# Antibody Fv mutations against a Pacearchaeota Ssb-like protein

The target is the single-stranded DNA binding protein Ssb-like OB fold domain-containing protein from Candidatus Pacearchaeota.

Target sequence: MKVAELKAGEGKVDVVVTIKSKEEPRSMIKFGKELVLCNAVAEDDSGEIKLTLWNADATRVSKGDKVHITNGYVSEFQGERQLTAGKFGKIEVLEEAEE

Starting Fv, numbered sequentially along each chain: VH: QVQLVQSGAEVKKPGSSVKVSCKASGGSISDFGVGWVRQAPGQGLEWVGSVDLEIEITNYARKFQGRVTITADKSSNIAYMELTSLRFEDTAVYYCARDEYYYDSSTKKGYYLPMAVWGQGTTVTVSS VL: QSALTQPPSASGSPGQSVTISCTGTYNDDEELGDVSWYQQHAGKVPKLMIFEDSKRPSGVPDRFSGSKSGNTASLTVSGLQAEDEADYYCSSDSGGLGVYVFGGGTKLTVL

Modelled complex:
């Protein structure tokens, strides 16, 4: 799958993307526990998409990493697509950024 | 106890739009996710979409993508669902429902309850 | 793709047990997600009876029980009472946070 093909409401997303940029993580109490949220921008040769990183992924995924997202989901907020691993998905680092 | 009170019944023509409101009392509309579910006459429940302002996520069922907008206003404690380009088959009762959190002291675990608190429903009738 | 199939009706006599099935229809080998069950009496709003496959919210009698095996969830109502006559809907999440699908519903009649 390519980033440009993704549409809001689409599940079972399987893409390989590079982390173009990453905002600072933020913490909150949600669902009775600490939740870490980090907004990033992911890209491939077809385009860019906002990527939401949760918990351990928010700290272990770095700018420049090449990652494989399996069983992801495309949601939105205020009209902008956002990709996430969702409840069933995984993010696997394929290639770490140099330096 | 959170209670959800929805706006009144609407009669609309095909091609028009409707915006249903859902006001929370006894708690915040935005503490947890707010979903919208519809039920056509004599039919089952159908999920329309949801919003969670705290984690900044909105989701819509694919059949409504492009025609529905779900928002919430934390300051007024009101969630909204707007459905455009109305068709006869959009005639239904539209419910808002909020997720809830429950801590069980006997198991010392917290539980997240999907769509645990429901509004009374808003009847939308699409008629010429 | 993600669809939930329920029998359109079920029935039993007072004191008996009835089980309502909820089967996921997927193209892949993916498991059915966490299942919830909702009860709706005629003219009333739905009420959450079961969440996370088998857990009961406070105030729901223990004669309502849920289970899940593979791609099928079940709601069992034991010791049937007249007030159990209602429509019952299963729901499951479908990959996204706060994304759900409902089954078609089962009308339970108490004879």
């Amino acid at each position: 799958m390519k980033v440009a093909e993704l549409k809001a409401g689409e599940g079972k997303v399987d893409v390989v993307v590079t982390i173009k940029s990453k905002e600072e993580p933020r913490s909150m109490i949600k669902f009775g526990k600490e939740l870490v949220l980090c907004n990033a921008v992911a890209e491939d040769d077809s385009g860019e998409i906002k990527l939401t990183l949760w918990n351990a992924d928010a700290t272990r995924v770095s700018k420049g990493d090449k990652v494989h997202i399996t069983n992801g989901y495309v949601s939105e907020f205020q009209g902008e697509r956002q990709l996430t691993a969702g409840k069933f998905g995984k993010i696997e680092v394929l290639e770490e950024a140099e330096e | 106890q959170v209670q959800l009170v929805q706006s009144g019944a609407e009669v609309k023509k095909p091609g028009s739009s409707v915006k249903v409101s859902c006001k929370a009392s006894g708690g915040s509309i935005s503490d947890f996710g707010v979903g919208w579910v519809r039920q056509a006459p004599g039919q089952g429940l159908e999920w329309v979409g949801s919003v969670d302002l705290e984690i900044e996520i909105t989701n819509y069922a694919r059949k409504f993508q492009g025609r529905v907008t779900i928002t919430a206003d934390k300051s007024s404690n009101i969630a909204y669902m707007e459905l455009t380009s109305l068709r006869f088959e959009d005639t239904a009762v539209y419910y808002c429902a909020r997720d809830e959190y429950y801590y069980d002291s006997s198991t010392k675990k917290g539980y997240y309850l999907p769509m645990a608190v429901w509004g009374q429903g808003t009847t939308v009738t699409v008629s010429s | 793709q993600s669809a939930l199939t329920q029998p359109p009706s079920a029935s039993g006599s007072p004191g008996q047990s009835v089980t309502i099935s909820c089967t996921g229809t997927y193209n892949d080998d993916e498991e059915l997600g966490d299942v919830s069950w909702y009860q709706q009496h005629a003219g009333k709003v739905p009420k959450l009876m079961i969440f996370e496959d088998s857990k009961r919210p406070s105030g729901v009698p223990d004669r309502f029980s849920g289970s899940k095996s593979g791609n099928t969830a079940s709601l069992t109502v034991s010791g049937l009472q007249a007030e159990d006559e209602a429509d019952y809907y299963c729901s499951s999440d479908s990959g996204g946070l706060g994304v759900y699908v409902f089954g078609g519903g089962t009308k339970l009649t108490v004879l």

All structures and binding effects here are computed, and none of these antibodies has been made or tested.

## Round 1: VH E54D, I55R, E56D

In CDR-H2, VH E54 touches target M28 and salt-bridges target K30. VH I55 lies against target K30 and W54, while VH E56 touches target F77 and hydrogen-bonds to Q82 through the backbone. The triple mutant ranks far lower and is dropped. Its pose is too uncertain to assign contacts. Shorter acids may lose reach, and arginine may sit poorly beside a lysine, but the effects cannot be separated.

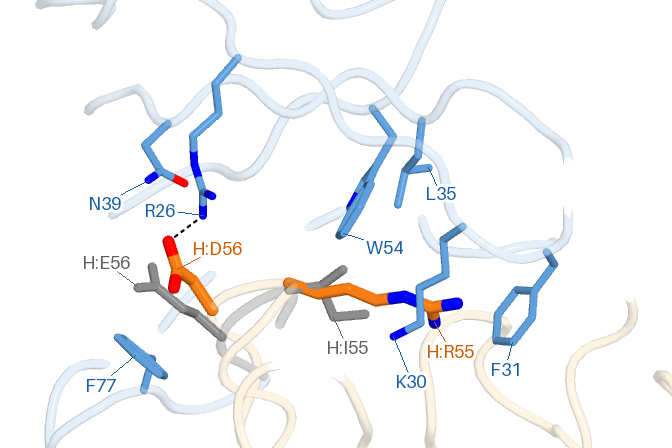
VH I55R and E56D near target K30, W54 and F77, with old side chains gray, new ones orange and target residues blue. Throughout, dashed lines are the polar contacts of just the one model drawn; only those that persist from model to model count as bonds in the text.

## Round 2: VH Y101E

VH Y101, in CDR-H3, rests against target G32. Predicted binding is greatly improved, and this becomes the running best. The glutamate contacts target K30 and F31 and hydrogen-bonds to the backbone of F31 and G32. A carboxylate probably suits this loop because it can accept bonds from backbone amides near a positive charge.

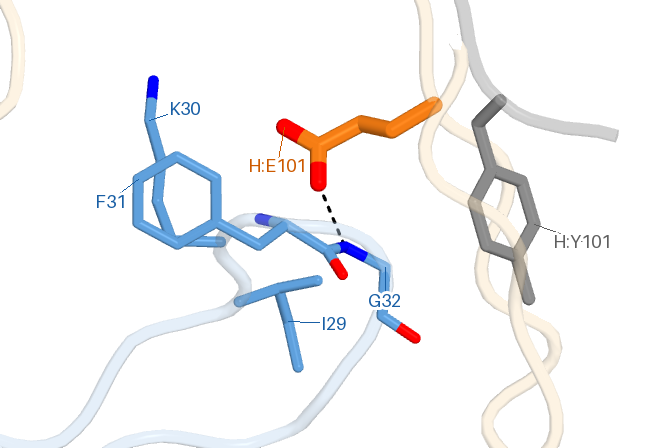
VH Y101E with target I29, K30, F31 and G32.

## Round 3: VH Y102D, G110R and VL G33E

VH Y102 and G110, in CDR-H3, graze target G32, and VL G33, in CDR-L1, grazes target F88. The combination is inferior by the score and is discarded. VL E33 meets target F88, but VH D102 has no lasting contact and VH R110 remains marginal. The new charges find no partners, which may contribute.

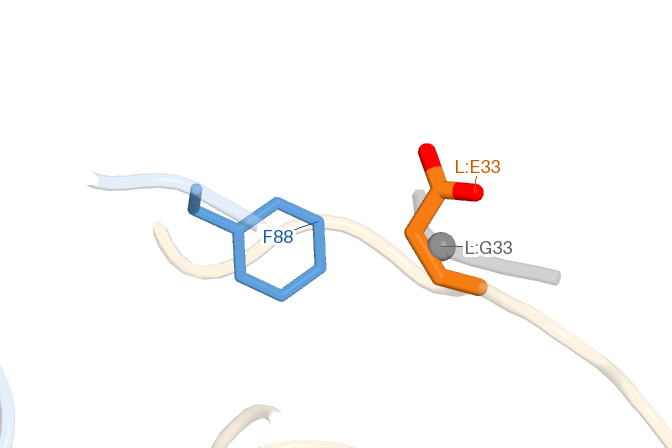
VL G33E beside target F88.

## Round 4: VH D52Y and VL G96H, L97F

VH D52, in CDR-H2, salt-bridges target K30. In CDR-L3, VL G96 brushes target Y73, and VL L97 contacts target F31 and W54. Predicted binding is essentially unchanged, so the running best stays. VH Y52 and VL F97 both meet target F31, and VL H96 reaches target Y73 and T84. The added packing may offset the lost salt bridge and W54 contact.

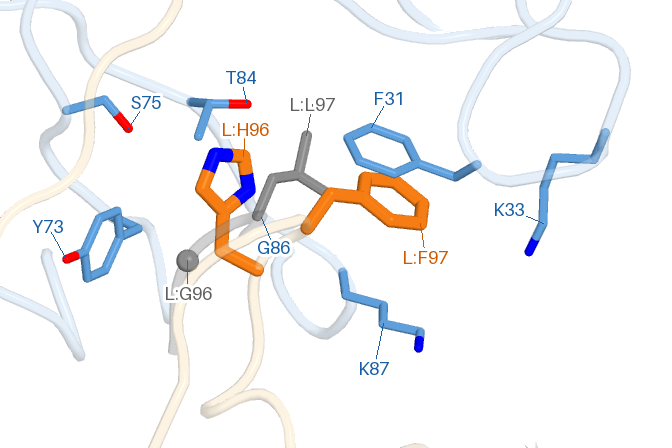
VL G96H and L97F near target F31, Y73 and T84.

## Round 5: VL D34H

VL D34, in CDR-L1, forms a salt bridge with target K87. The mutant ranks lower and is not kept. Histidine makes no stable target contact. Losing the charge pair may matter, although VH contacts shift too.

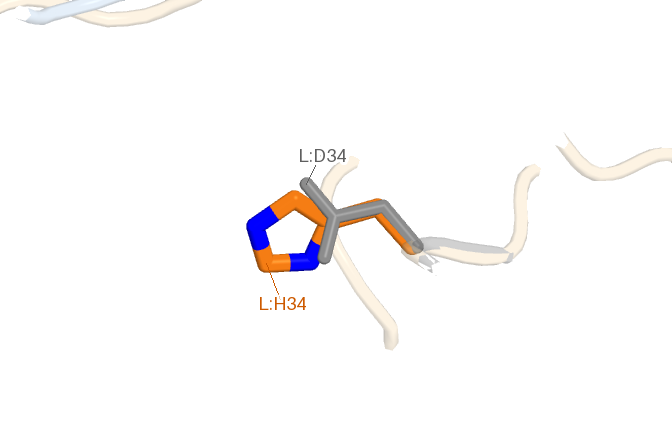
VL D34H, with the old binder overlaid on the new pose.

## Round 6: VL S94T, G95L, G96A

These CDR-L3 residues all skim target Y73, and VL G95 also brushes target K87 and F88. The variant is superior by the score and becomes the running best. VL T94 rests on target F88, while VL L95 and A96 cover target Y73, and L95 makes a backbone hydrogen bond with target K87. Added nonpolar bulk plausibly fills space beside the rings, though the credit belongs to the set.

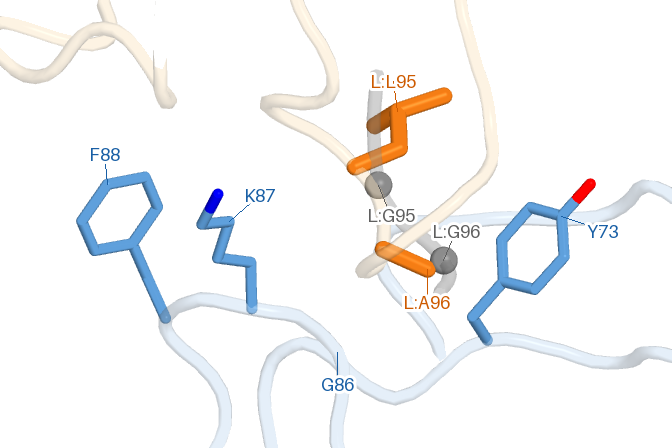
VL G95L and G96A near target Y73, K87 and F88.

## Round 7: VL G33I

VL G33 makes only glancing contact with target K87 and F88. The ranking holds level, and glycine stays. Isoleucine presses against both residues, but VL E31 loses target F88, so one contact may simply replace another.

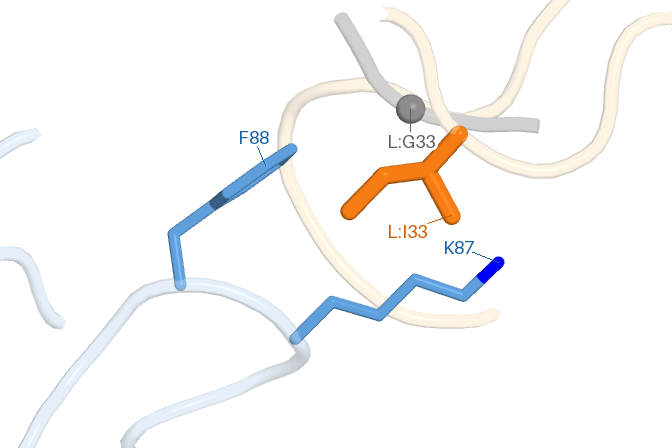
VL G33I with target K87 and F88.

## Round 8: VH E54W

VH E54 pairs with the charge of target K30. Predicted binding is reduced, and the mutation is dropped. Tryptophan lies along target S27 and M28, with a backbone hydrogen bond to R26. The salt bridge disappears, however, and VH I55 loses target M28, K30 and F31. The large ring probably disturbs its neighbor's fit as well as removing a useful charge.

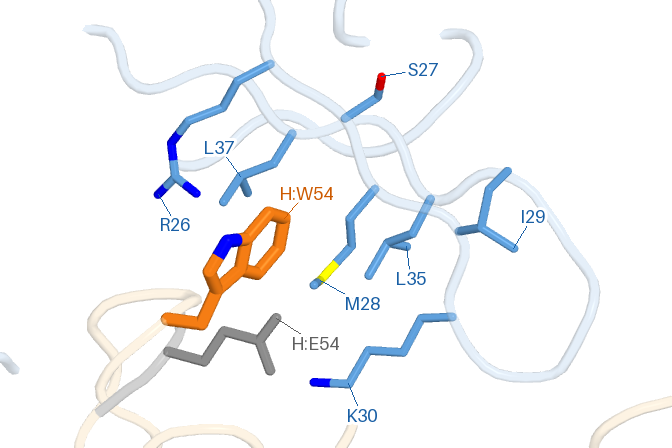
VH E54W near target R26, S27, M28 and K30.

## Round 9: VL G33T

The glycine at VL 33 just reaches target K87 and F88. With threonine, predicted binding is about the same, and the running best stands. The side chain contacts both residues and hydrogen-bonds to K87. As with isoleucine, extra contact here seems to add little.

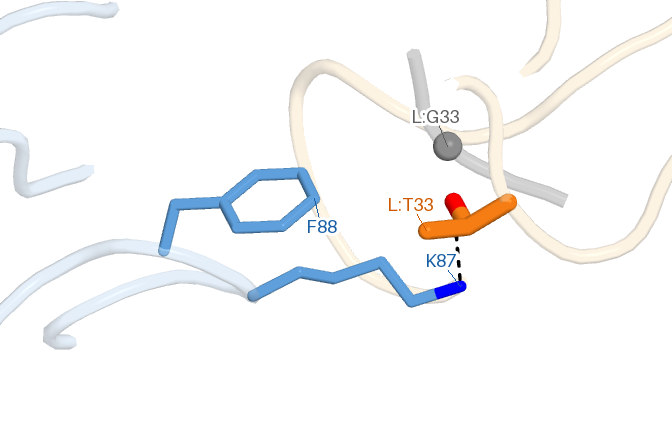
VL G33T with target K87 and F88.

## Round 10: VH Y111F

VH Y111, in CDR-H3, lightly touches target G32. The variant ties with the running best and is set aside. Phenylalanine is equally peripheral, suggesting that the hydroxyl does little at the interface.

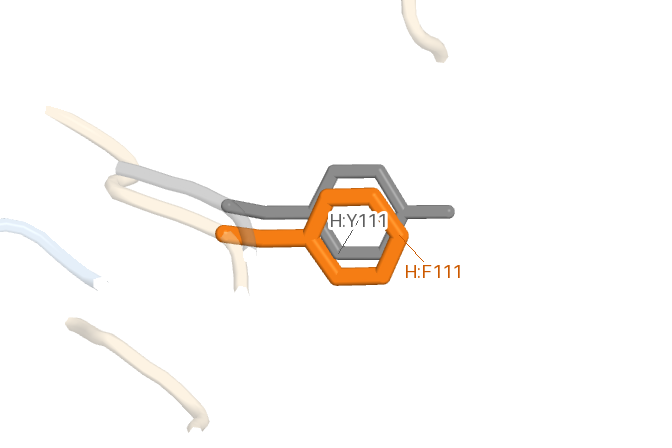
VH Y111F, with no target residue close enough to draw.

## Round 11: VL Y26M

VL Y26, in CDR-L1, leans on target K12. The ranking hardly moves, and tyrosine stays. Methionine has no persistent target contact, and the salt bridge from VL D34 to target K87 also goes. The contacts do not explain why these losses are tolerated.

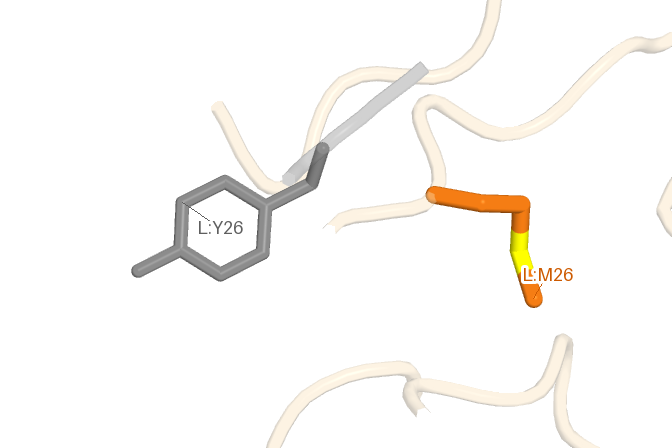
VL Y26M, with the old binder overlaid on the new pose.

## Round 12: VH N59D

VH N59, in CDR-H2, hydrogen-bonds to target S75. Predicted binding is effectively unchanged, so the mutation is not adopted. Aspartate preserves the bond, and either similarly sized polar group appears to serve. Some CDR-L3 contacts with target K87 and F88 lapse without evident cost.

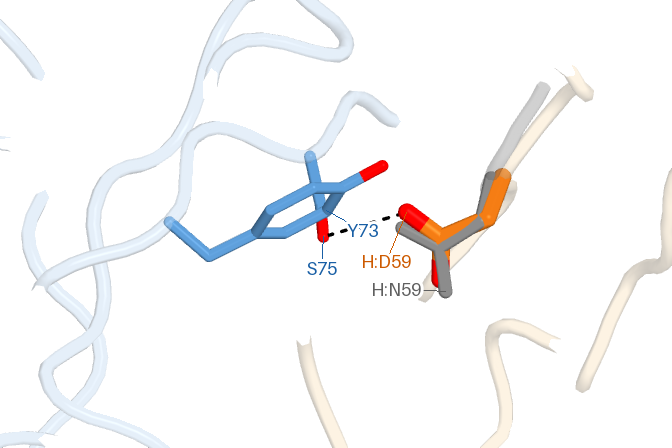
VH N59D near target Y73 and S75.

## Round 13: VH F32Y, D52Y and VL L95Y

VH F32, in CDR-H1, grazes target K30, which VH D52 salt-bridges. VL L95 covers target Y73 and bonds to the K87 backbone. Together the mutations rank lower and are discarded. VH Y32 stays marginal, and VL Y95 keeps the leucine's contacts while adding target G11. VH Y52 trades the salt bridge for target F31, and VH I55 loses target K30 and W54. Disruption around K30 is a plausible cause, but D52Y was tolerated in round 4's combination and cannot be singled out.

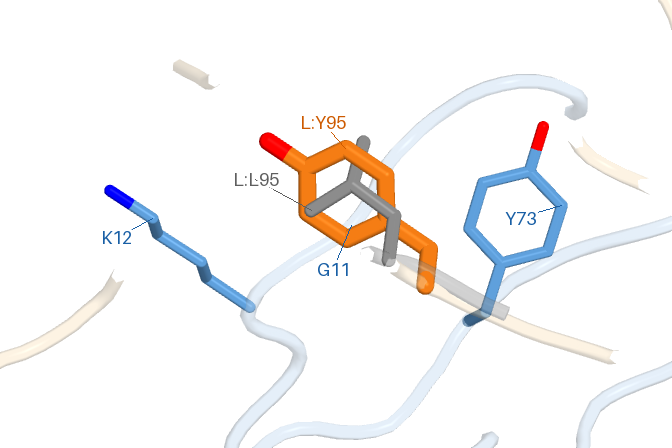
VL L95Y near target G11, K12 and Y73.

## Round 14: VL E31L

VL E31, in CDR-L1, sits against target F88. The score favors neither version, and glutamate stays. Leucine makes the same contact, which likely depends on side-chain carbons more than charge.

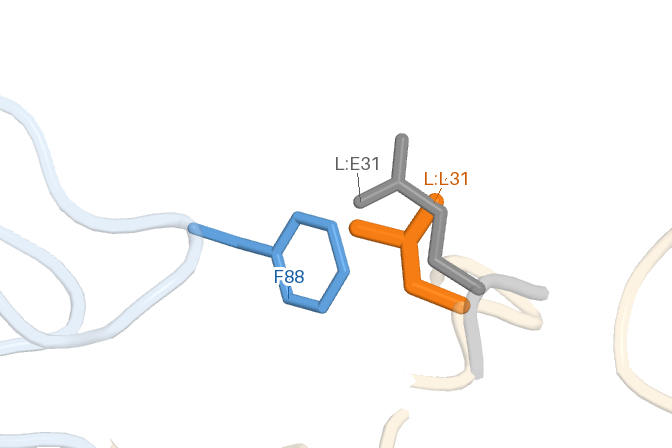
VL E31L beside target F88.

## Round 15: VH I55Y

VH I55 nestles among target M28, K30, F31 and W54. Predicted binding is sharply reduced, and the mutation is rejected. Tyrosine exchanges target F31 for L35, while VH E101 loses its salt bridge to target K30 and its hydrogen bond to the G32 backbone. The longer side chain probably unsettles the fit of this target loop against CDR-H3.

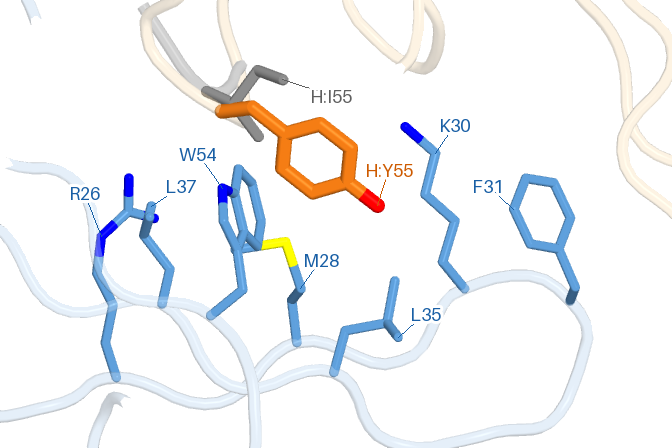
VH I55Y among target M28, K30, F31, L35 and W54.

## Round 16: VL G98Y

VL G98, in CDR-L3, has no consistent contact with the target. The mutant ranks higher and is carried forward. Tyrosine settles against target F31, and VH D31 gains a backbone hydrogen bond to target K30. The new aromatic packing likely explains the gain, which comes despite losing the salt bridge from VL D34 to target K87.

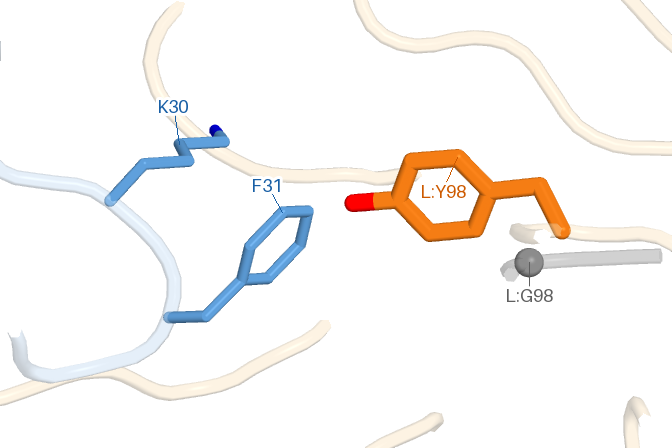
VL G98Y near target K30 and F31.

## The final design

The best design overall carries VH Y101E and VL S94T, G95L, G96A and G98Y. It ranks far higher than the start, and its interface is predicted with confidence.

Final sequence: VH: QVQLVQSGAEVKKPGSSVKVSCKASGGSISDFGVGWVRQAPGQGLEWVGSVDLEIEITNYARKFQGRVTITADKSSNIAYMELTSLRFEDTAVYYCARDEEYYDSSTKKGYYLPMAVWGQGTTVTVSS VL: QSALTQPPSASGSPGQSVTISCTGTYNDDEELGDVSWYQQHAGKVPKLMIFEDSKRPSGVPDRFSGSKSGNTASLTVSGLQAEDEADYYCSSDTLALYVYVFGGGTKLTVL

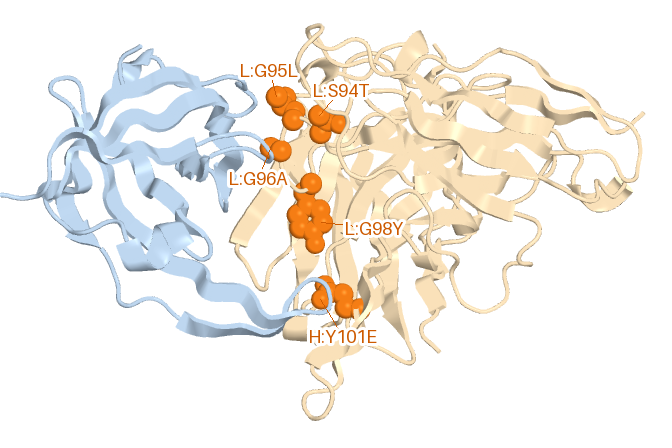
The final complex, with the target pale blue, the binder pale orange and side chains that differ from the start as orange spheres.

## What this target wants from a binder

The predictions favor acids around target K30, supplied by VH D52, E54 and E101. The evidence is strongest for E101, which also bonds to the target backbone. Beside them, VH 55 appears to need a compact hydrophobe such as isoleucine, fitting among target M28, K30, F31 and W54.

The target's aromatic rings favor nonpolar cover: VL L97, VL Y98 and VH Y112 on F31, VL L95, A96 and V99 on Y73, and VL T94 on F88. VH T58 and Q65 hydrogen-bond to target E76, and VL D93 pairs with target K87, though these were never varied. Aspartate is preferred to histidine at VL 34, even though its salt bridge appears dispensable.

The predictions argue against large aromatics at VH 54 and 55, and against the charged combinations of rounds 1 and 3. Single mutations at VL 26, 31 and 33 or VH 59 and 111 bring no predicted gain, even where they add contacts.